Nanobody variants against a RelE/StbE family toxin

The target was an mRNA interferase toxin of the RelE/StbE family, from a type II toxin-antitoxin system of Methanosarcinales.

Target sequence: MICLWGDVVNYDLLYTSTFKKQIERFKKKDKALMGELMKKVEKLRDLPYSGKPLKYRLSYHRSLRVKGKYRLIYSVDETKSTVTLVAFGHRKEVYGLMLFSFKEDPGE

Starting nanobody, 116 residues: QLQLVESGGGLVQAGGSLRLSCTASGSYKAIGWFRQGPGKEREFVAYIEASSGSTYYADSVKGRFTISRDNAKNTLYLQMNSLKSEDTAVYYCAVNRERYVIDLVWGKGTRVTVSS

In silico complex, binder last:
């Protein structure tokens, strides 16, 4: 496959309204957590497949752990070279959001 | 604009029961409950899919909580039995109006306090 070196491809970041609202809450609540999140988000620009792939109907979505208990959910669109940041939060909240929206557990 | 109104919260002794209600004006694909305890993150409790009636529960409440819906009244219920102090939280009704989109509509919440 000619794209085996895809880690040199830079992806554009997109944000859902849900993700933006969550970030506004966490910026005020836990600055250290936000710092860790931003480090992982920036790496997705050239390493978009570093997160764990989700199962079943969420096959285009991936999950990254942040500080153990937190999850970043994102999707990758190869045709547009974009990464959409879908949701962030404690695994207990993210689990419910994924169930409500996709009927899928994002996993550990 | 879809609006959610929760009720039924209050003070209850450990081992006791409460029934929460949520009246939802409008249509939705799924409806359920989240909760946020003091100093804790908001967490999923239970939901019902509108079309199938399928239910899902967080492990921490399975066997103690029962979610149900009266379609004629467009009202969601959460029957909470065998309450524990860790169930103390503000309980939020939430709906998902469209599948495959994560942007839920939230109620204002109803407070449940479980005393020992």
């Amino acid at each position: 496959m000619i794209c085996l070196w895809g880690d040199v491809v830079n992806y554009d970041l997109l944000y859902t309204s849900t993700f933006k609202k969550q970030i506004e809450r966490f910026k005020k609540k836990d600055k250290a957590l936000m710092g860790e999140l931003m480090k992982k988000v920036e790496k997705l620009r050239d390493l978009p497949y570093s997160g764990k792939p989700l199962k079943y109907r969420l096959s285009y979505h991936r999950s990254l752990r942040v500080k153990g208990k937190y999850r970043l959910i994102y999707s990758v669109d190869e045709t547009k070279s974009t990464v959409t940041l879908v949701a962030f939060g404690h695994r207990k909240e993210v689990y419910g959001l994924m169930l409500f929206s996709f009927k899928e557990d994002p996993g550990e | 604009q879809l609006q959610l109104v929760e009720s039924g919260g209050g003070l209850v002794q450990a081992g006791g029961s409460l029934r929460l209600s949520c009246t939802a004006s409008g249509s939705y694909k799924a409806i359920g409950w989240f909760r946020q305890g003091p100093g804790k993150e908001r967490e999923f409790v239970a939901y019902i899919e509108a079309s199938s009636g399928s239910t899902y529960y967080a492990d921490s409440v399975k066997g103690r909580f029962t979610i149900s819906r009266d379609n004629a009244k467009n009202t969601l219920y959460l029957q909470m039995n065998s309450l524990k102090s860790e169930d103390t939280a503000v309980y939020y009704c939430a709906v998902n109006r469209e599948r495959y989109v994560i942007d839920l509509v939230w109620g204002k919440g109803t407070r449940v306090t479980v005393s020992s």

The site centred on the target's helical stretch from Lys92 to Phe102, with the tail beyond it and a patch around Thr18. All structures and outcomes here were computed, and none was measured in an assay. Numbering is sequential along each chain and follows no antibody scheme. Swapped residues always belong to the binder, and the residues they touched to the target. Each design was built on, and compared with, the best so far, called the incumbent.

The first swap, Asn96→Ala in CDR3, replaced a residue that lay against target Phe100 and hydrogen-bonded to its backbone. The design was a better predicted binder and became the incumbent. Ala96 still touched Phe100, now joined by binder Ala30, so room for the ring probably mattered more than the bond.

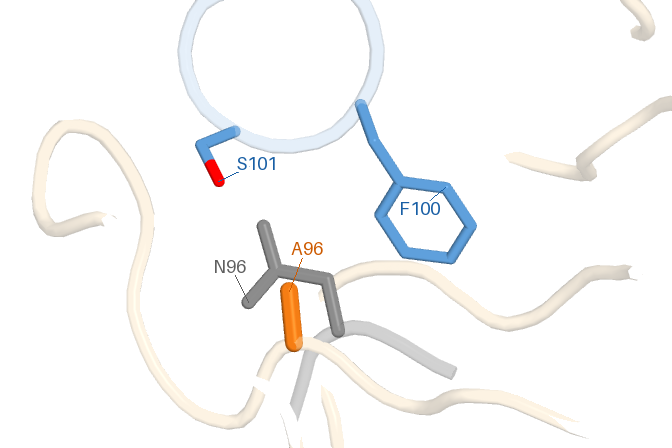
Asn96→Ala beside target Phe100 and Ser101, with the old side chain gray, the new one orange and target residues blue. These views use one predicted model apiece and draw its polar contacts as dashes; the text goes by what most predictions agree on, which may be fewer bonds.

Val101→Thr changed a CDR3 residue whose backbone bonded to target Ser101. This gave a far poorer predicted binder, with no reliable pose. The side chains are similar in shape, and the contacts did not explain the loss.

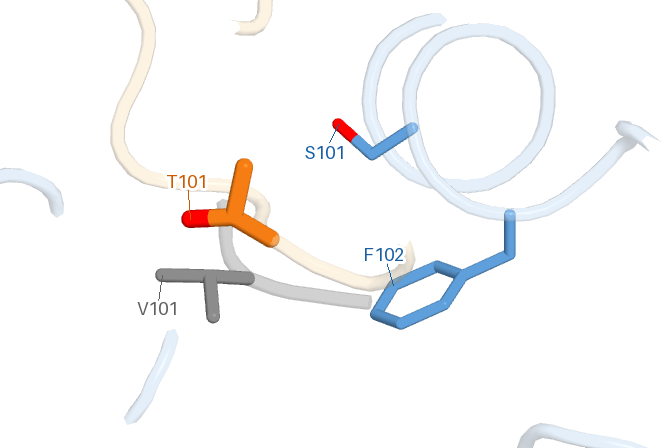
Val101→Thr beside target Ser101 and Phe102.

In Tyr100→Asp/Ile102→Leu, the tyrosine had touched target Arg57 and Phe102 and paired backbones with Ser101. The isoleucine had rested on Val86, Leu97, Met98 and Phe102, its backbone bonded to Thr18. The result was a poorer predicted binder. Leu102 kept those contacts and added others, while Asp100 lost Arg57. Removing the ring may have been the cost, though neither swap was tested alone.

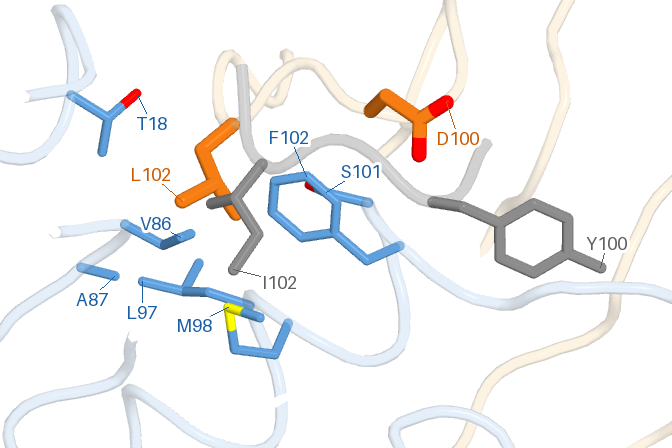
Tyr100→Asp/Ile102→Leu with target Thr18, Val86, Leu97, Met98 and Phe102.

Arg99→Pro/Ile102→Leu altered the same hydrophobic contact and an arginine that only grazed target Ser101 and Lys103. It was a far poorer predicted binder and could not be placed with confidence. Proline may have distorted CDR3.

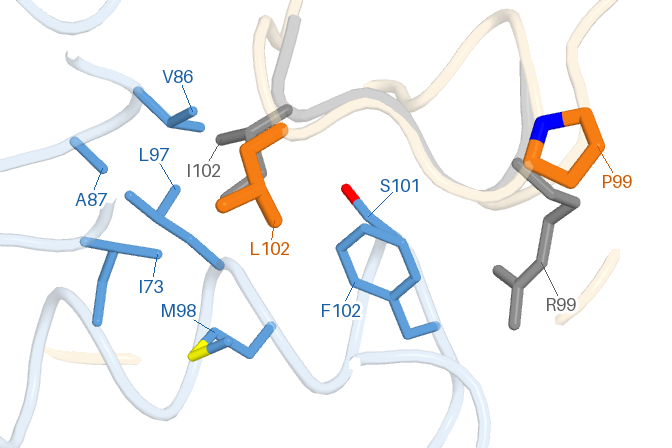
Arg99→Pro/Ile102→Leu with target Val86, Leu97, Met98 and Phe102.

Tyr100→Arg/Leu104→Asn replaced the ring on target Arg57 and Phe102 and a leucine on Leu97 and Phe100. A far poorer predicted binder resulted, lacking a dependable pose. Both swaps brought polar groups to largely hydrophobic surface, a likely mismatch.

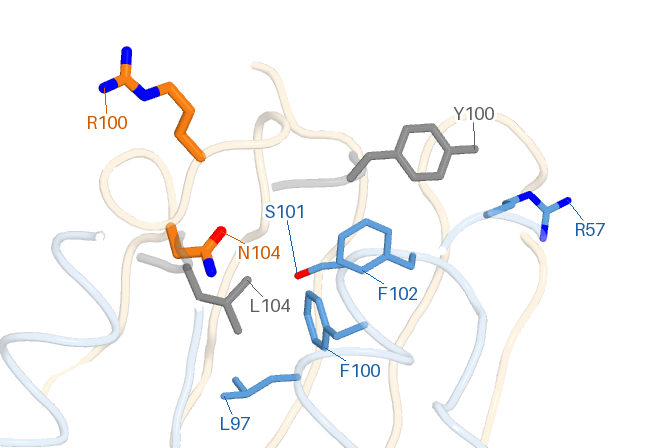
Tyr100→Arg/Leu104→Asn laid onto the incumbent's pose, with target Arg57, Leu97, Phe100 and Phe102.

Arg99→Phe/Tyr100→Leu exchanged the lightly engaged arginine and that same tyrosine. This was a much poorer predicted binder, with no settled placement. Hydrophobicity alone apparently did not satisfy this part of the loop.

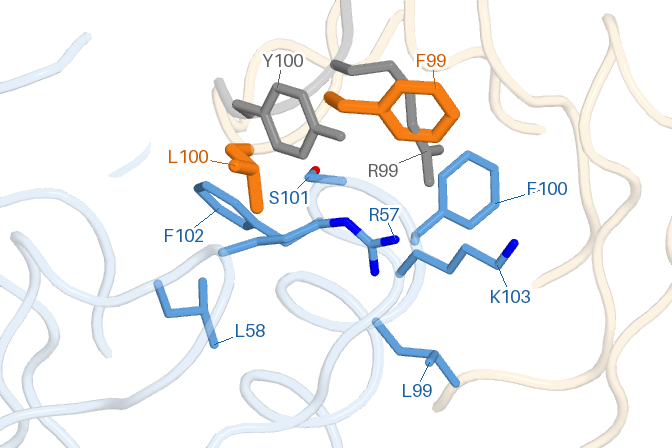
Arg99→Phe/Tyr100→Leu laid onto the incumbent's pose, with target Arg57, Ser101, Phe102 and Lys103.

Glu49→Thr/Val101→His replaced a CDR2 glutamate salt-bridged to target Lys103 and the valine bonded to Ser101. The design was a better predicted binder, and both swaps were carried forward. His101 kept the backbone bond, while binder Thr49, Ser51 and Ser52 hydrogen-bonded to target Asp105. Removing a negative charge plausibly let the acidic tail approach, although histidine's share could not be separated.

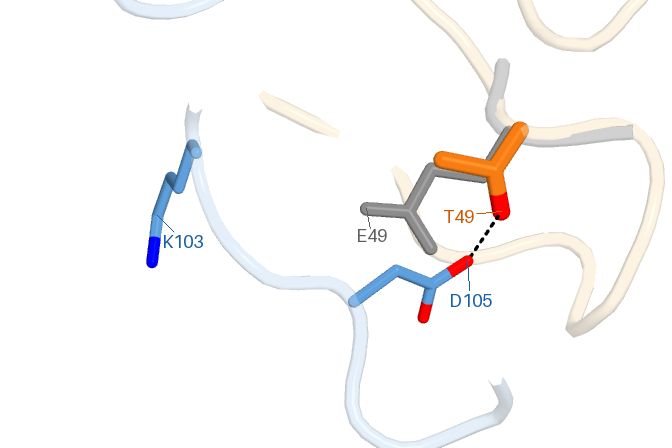
Glu49→Thr beside target Lys103 and Asp105.

Ser54→Arg changed a CDR2 serine that hydrogen-bonded to target Asp105. Predicted binding was about the same, and the incumbent stayed. Arginine lay against Pro106 instead, apparently an even trade.

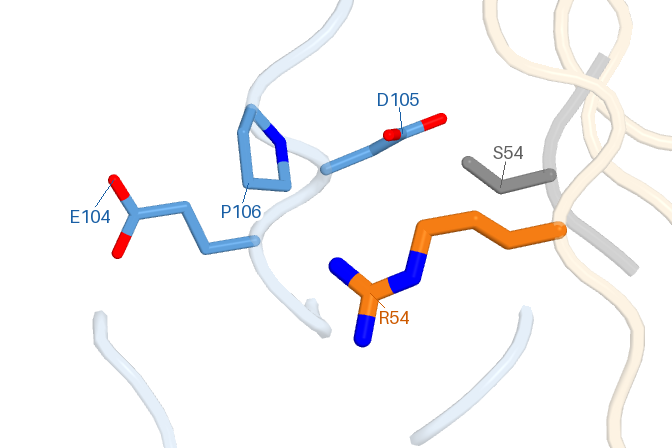
Ser54→Arg beside target Glu104, Asp105 and Pro106.

Asp103→Leu replaced a CDR3 residue bonded to the backbone and side chain of target Thr18. It made a far poorer predicted binder, without a trustworthy pose. Leucine's side chain cannot form those bonds, which probably anchored the loop.

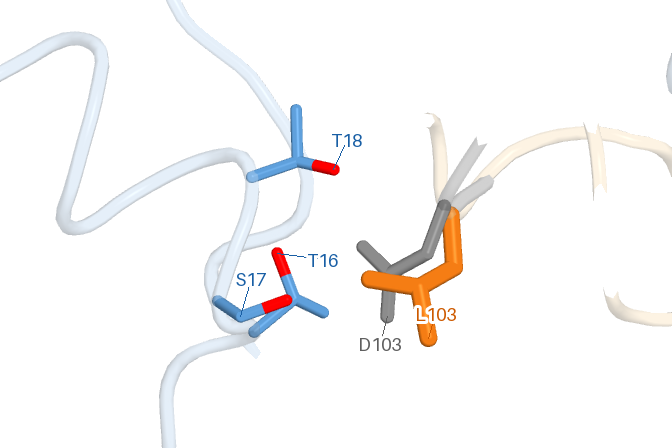
Asp103→Leu beside target Thr16, Ser17 and Thr18.

Ala30→Arg/Ala94→Val enlarged two residues touching target Phe100, in CDR1 and at the base of CDR3. This better predicted binder became the incumbent. Both still touched the ring, and Arg30 added a salt bridge to Asp105 and hydrogen bonds to the backbone of Leu99, Phe100 and Lys103. Arginine likely suited the exposed carbonyls near the helix end, though valine may also have contributed.

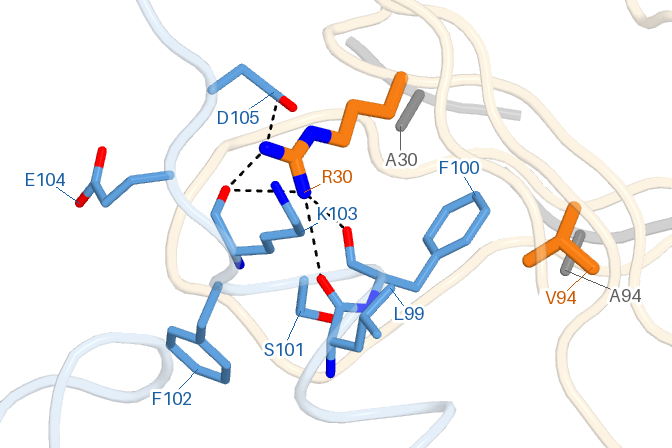
Ala30→Arg/Ala94→Val with target Leu99, Phe100, Lys103 and Asp105.

Arg30→Asp/Tyr47→Ala changed that arginine and a tyrosine at the edge of CDR2 that covered target Leu99 and Phe100 and bonded to Asp105. The pair produced a far poorer predicted binder whose placement was uncertain. Losing both sets of contacts while putting an acid near Asp105 was probably too much.

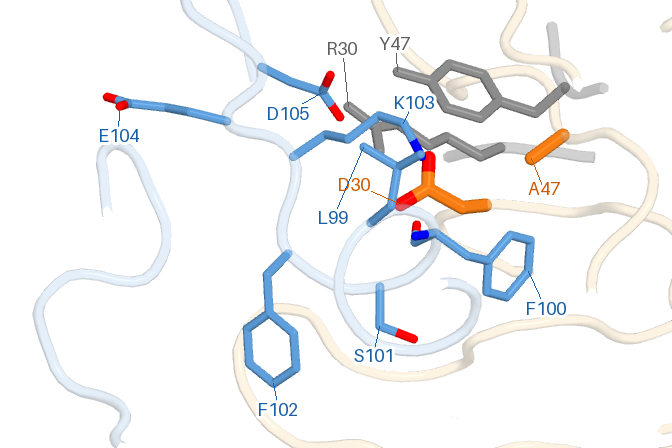
Arg30→Asp/Tyr47→Ala with target Leu99, Phe100, Lys103 and Asp105.

In Ala96→Trp/His101→Gln, the alanine had touched target Phe100 and the histidine's backbone had bonded to Ser101. The design was a poorer predicted binder. Trp96 reached Phe100 and Ser101, but neither Gln101 nor binder Tyr100 kept a backbone bond to Ser101. The bulky indole may have displaced the loop.

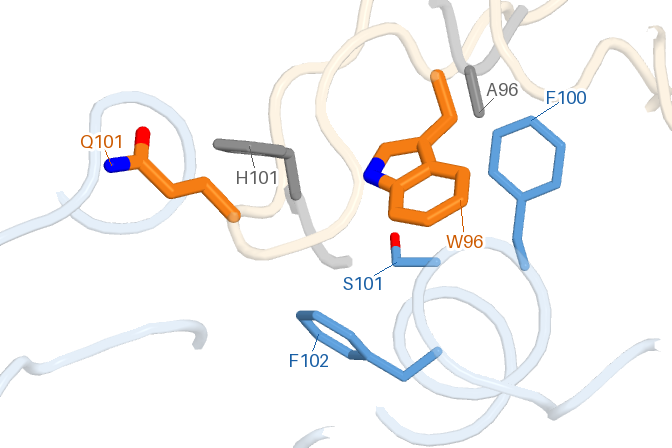
Ala96→Trp/His101→Gln with target Phe100, Ser101 and Phe102.

Gly32→Pro/Tyr100→Arg altered a framework glycine that brushed target Phe100 and the tyrosine, which now contacted Ser101, Phe102 and Glu104. It was a far poorer predicted binder, and no convincing complex emerged. Proline could have strained the framework strand, and arginine may have fitted Phe102 badly.

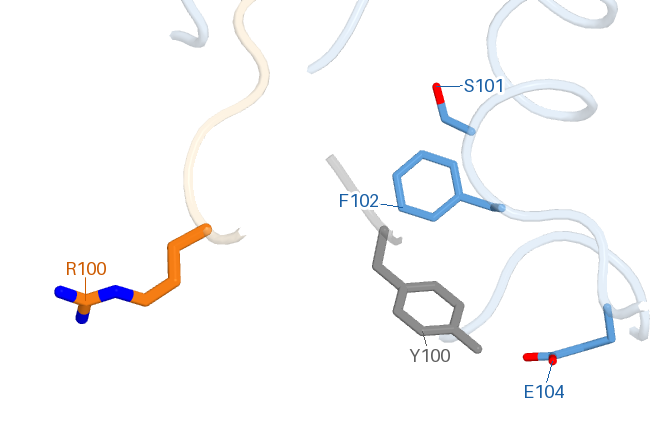
Tyr100→Arg laid onto the incumbent's pose, with target Ser101, Phe102 and Glu104.

Arg30→Asp/Tyr100→Asp replaced the partners of target Asp105 and Glu104. The outcome was a much poorer predicted binder with no reliable pose. Repulsion from the acidic tail was a plausible cause, alongside lost packing.

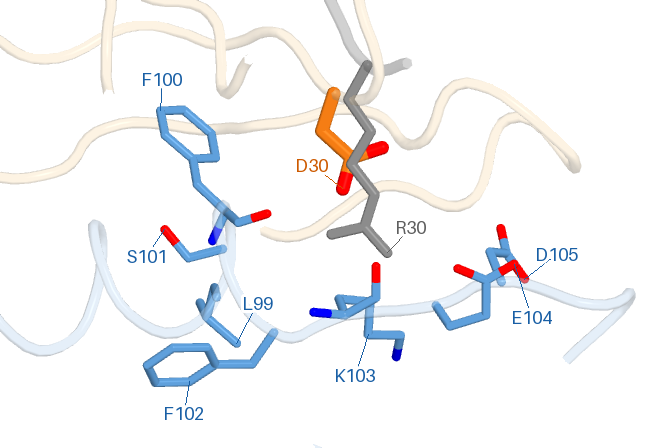
Arg30→Asp with target Phe100, Glu104 and Asp105.

Gly32→Pro/Ile102→Thr changed the glycine near target Phe100 and the isoleucine lying on Thr16, Thr18, Val86, Leu97 and Met98. This too was a far poorer predicted binder, with an unresolved pose. Threonine would fill that mostly hydrophobic patch less well, but proline alone might have been responsible.

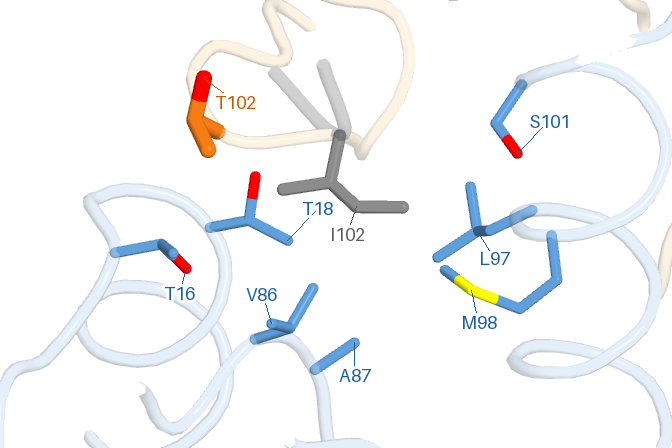
Ile102→Thr with target Thr16, Thr18, Val86, Leu97 and Met98.

Ser54→Arg was tried on the newer incumbent, where the serine only skimmed target Pro106. It was neither a better nor a poorer predicted binder and was not kept. Arginine bonded to the Pro106 backbone and touched Glu108, contacts perhaps too peripheral to matter.

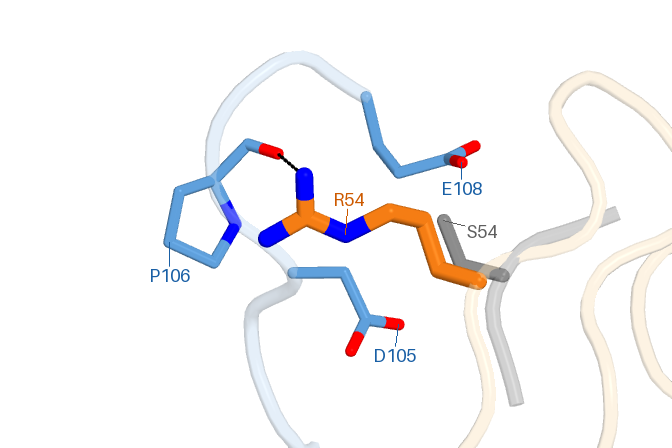
Ser54→Arg beside target Asp105, Pro106 and Glu108.

Tyr47→Ala/Val95→Leu replaced the tyrosine on target Leu99, Phe100 and Asp105 and a valine that scarcely reached Phe100. The design was a comparable predicted binder, so the incumbent stood. Ala47 still touched Phe100, Leu95 remained marginal, and binder Arg30 lost its salt bridge. Binder Thr49 picked up a bond to Asp105, which may have compensated.

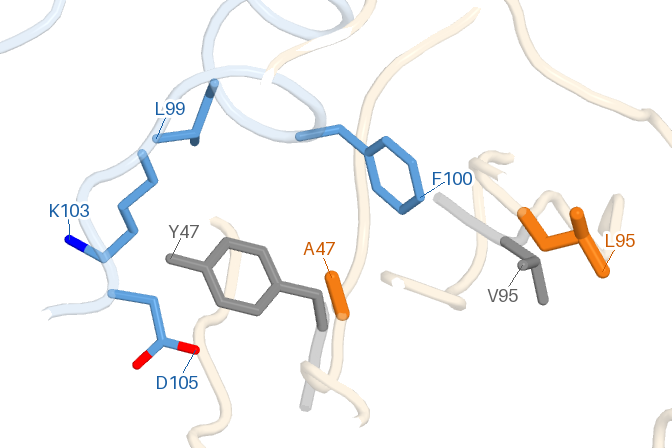
Tyr47→Ala/Val95→Leu with target Leu99, Phe100, Lys103 and Asp105.

Arg30→Asp/His101→Thr exchanged the arginine holding the target's helix end and Asp105, and the histidine bonded to Ser101. A poorer predicted binder resulted. Thr101 kept the backbone bond. Asp30 formed a salt bridge with Lys103, but lacked arginine's bonds to the target backbone and sat close to Asp105, which likely outweighed that gain.

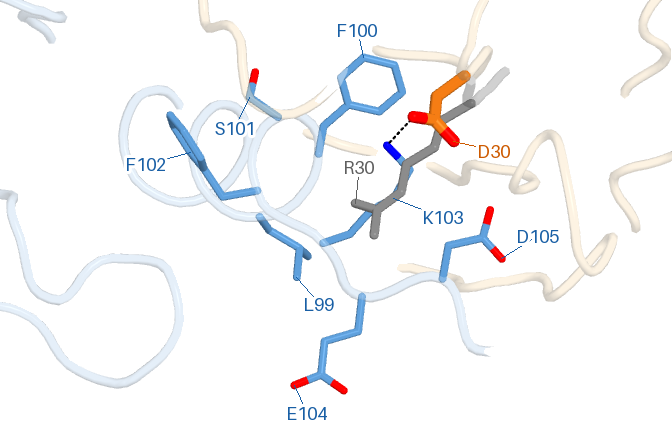
Arg30→Asp with target Leu99, Phe100, Lys103 and Asp105.

Tyr100→Phe removed the hydroxyl from a residue that lay on target Phe102 and hydrogen-bonded to Glu104. Predicted binding hardly changed, and tyrosine was retained. The phenylalanine lost Glu104 but kept Phe102 and the backbone pairing with Ser101, suggesting that the ring mattered more than its hydroxyl.

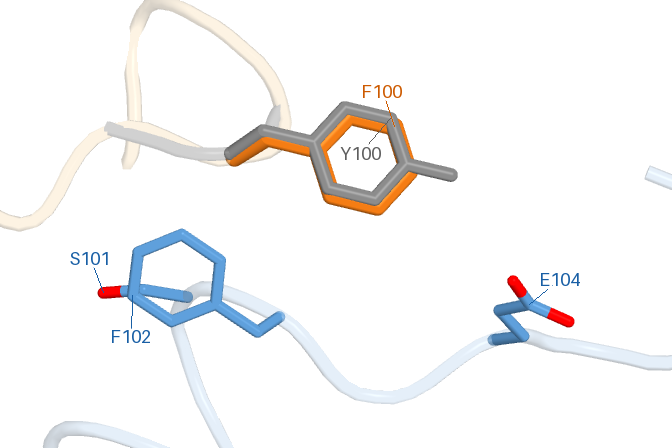
Tyr100→Phe beside target Ser101, Phe102 and Glu104.

The best design overall carried Ala30→Arg/Glu49→Thr/Ala94→Val/Asn96→Ala/Val101→His. It was a far better predicted binder than the start, with a confidently modelled interface.

Final sequence: QLQLVESGGGLVQAGGSLRLSCTASGSYKRIGWFRQGPGKEREFVAYITASSGSTYYADSVKGRFTISRDNAKNTLYLQMNSLKSEDTAVYYCVVARERYHIDLVWGKGTRVTVSS

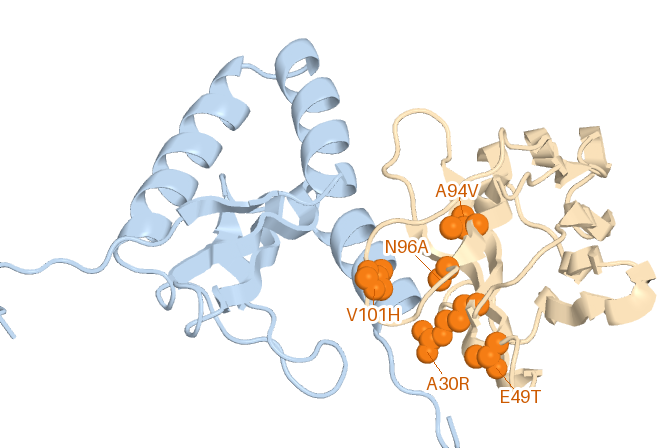
The final complex, with the target pale blue, the binder pale orange and side chains that differ from the start as orange spheres.

The predictions favored a hydrophobic cradle for target Phe100, built from binder Phe34, Phe44, Val94, Leu104 and a small Ala96. In CDR3 they favored an aromatic ring at position 100 against target Phe102, backbone bonds to target Ser101, Ile102 on the target's Val86, Leu97 and Met98, and Asp103 bonded to target Thr18. Toward the helix end and acidic tail, they preferred arginine at binder position 30 and a neutral hydroxyl at 49, though each arrived with a second swap. Binder positions 47, 54 and 95 tolerated change in at least one setting.

The predictions disfavored designs with aspartate at binder position 30, proline at 32 or 99, tryptophan at 96, a nonaromatic residue at 100, or a polar one at 102 or 104, all judged from paired swaps. Threonine at 101 and leucine at 103 each made a far poorer predicted binder on its own.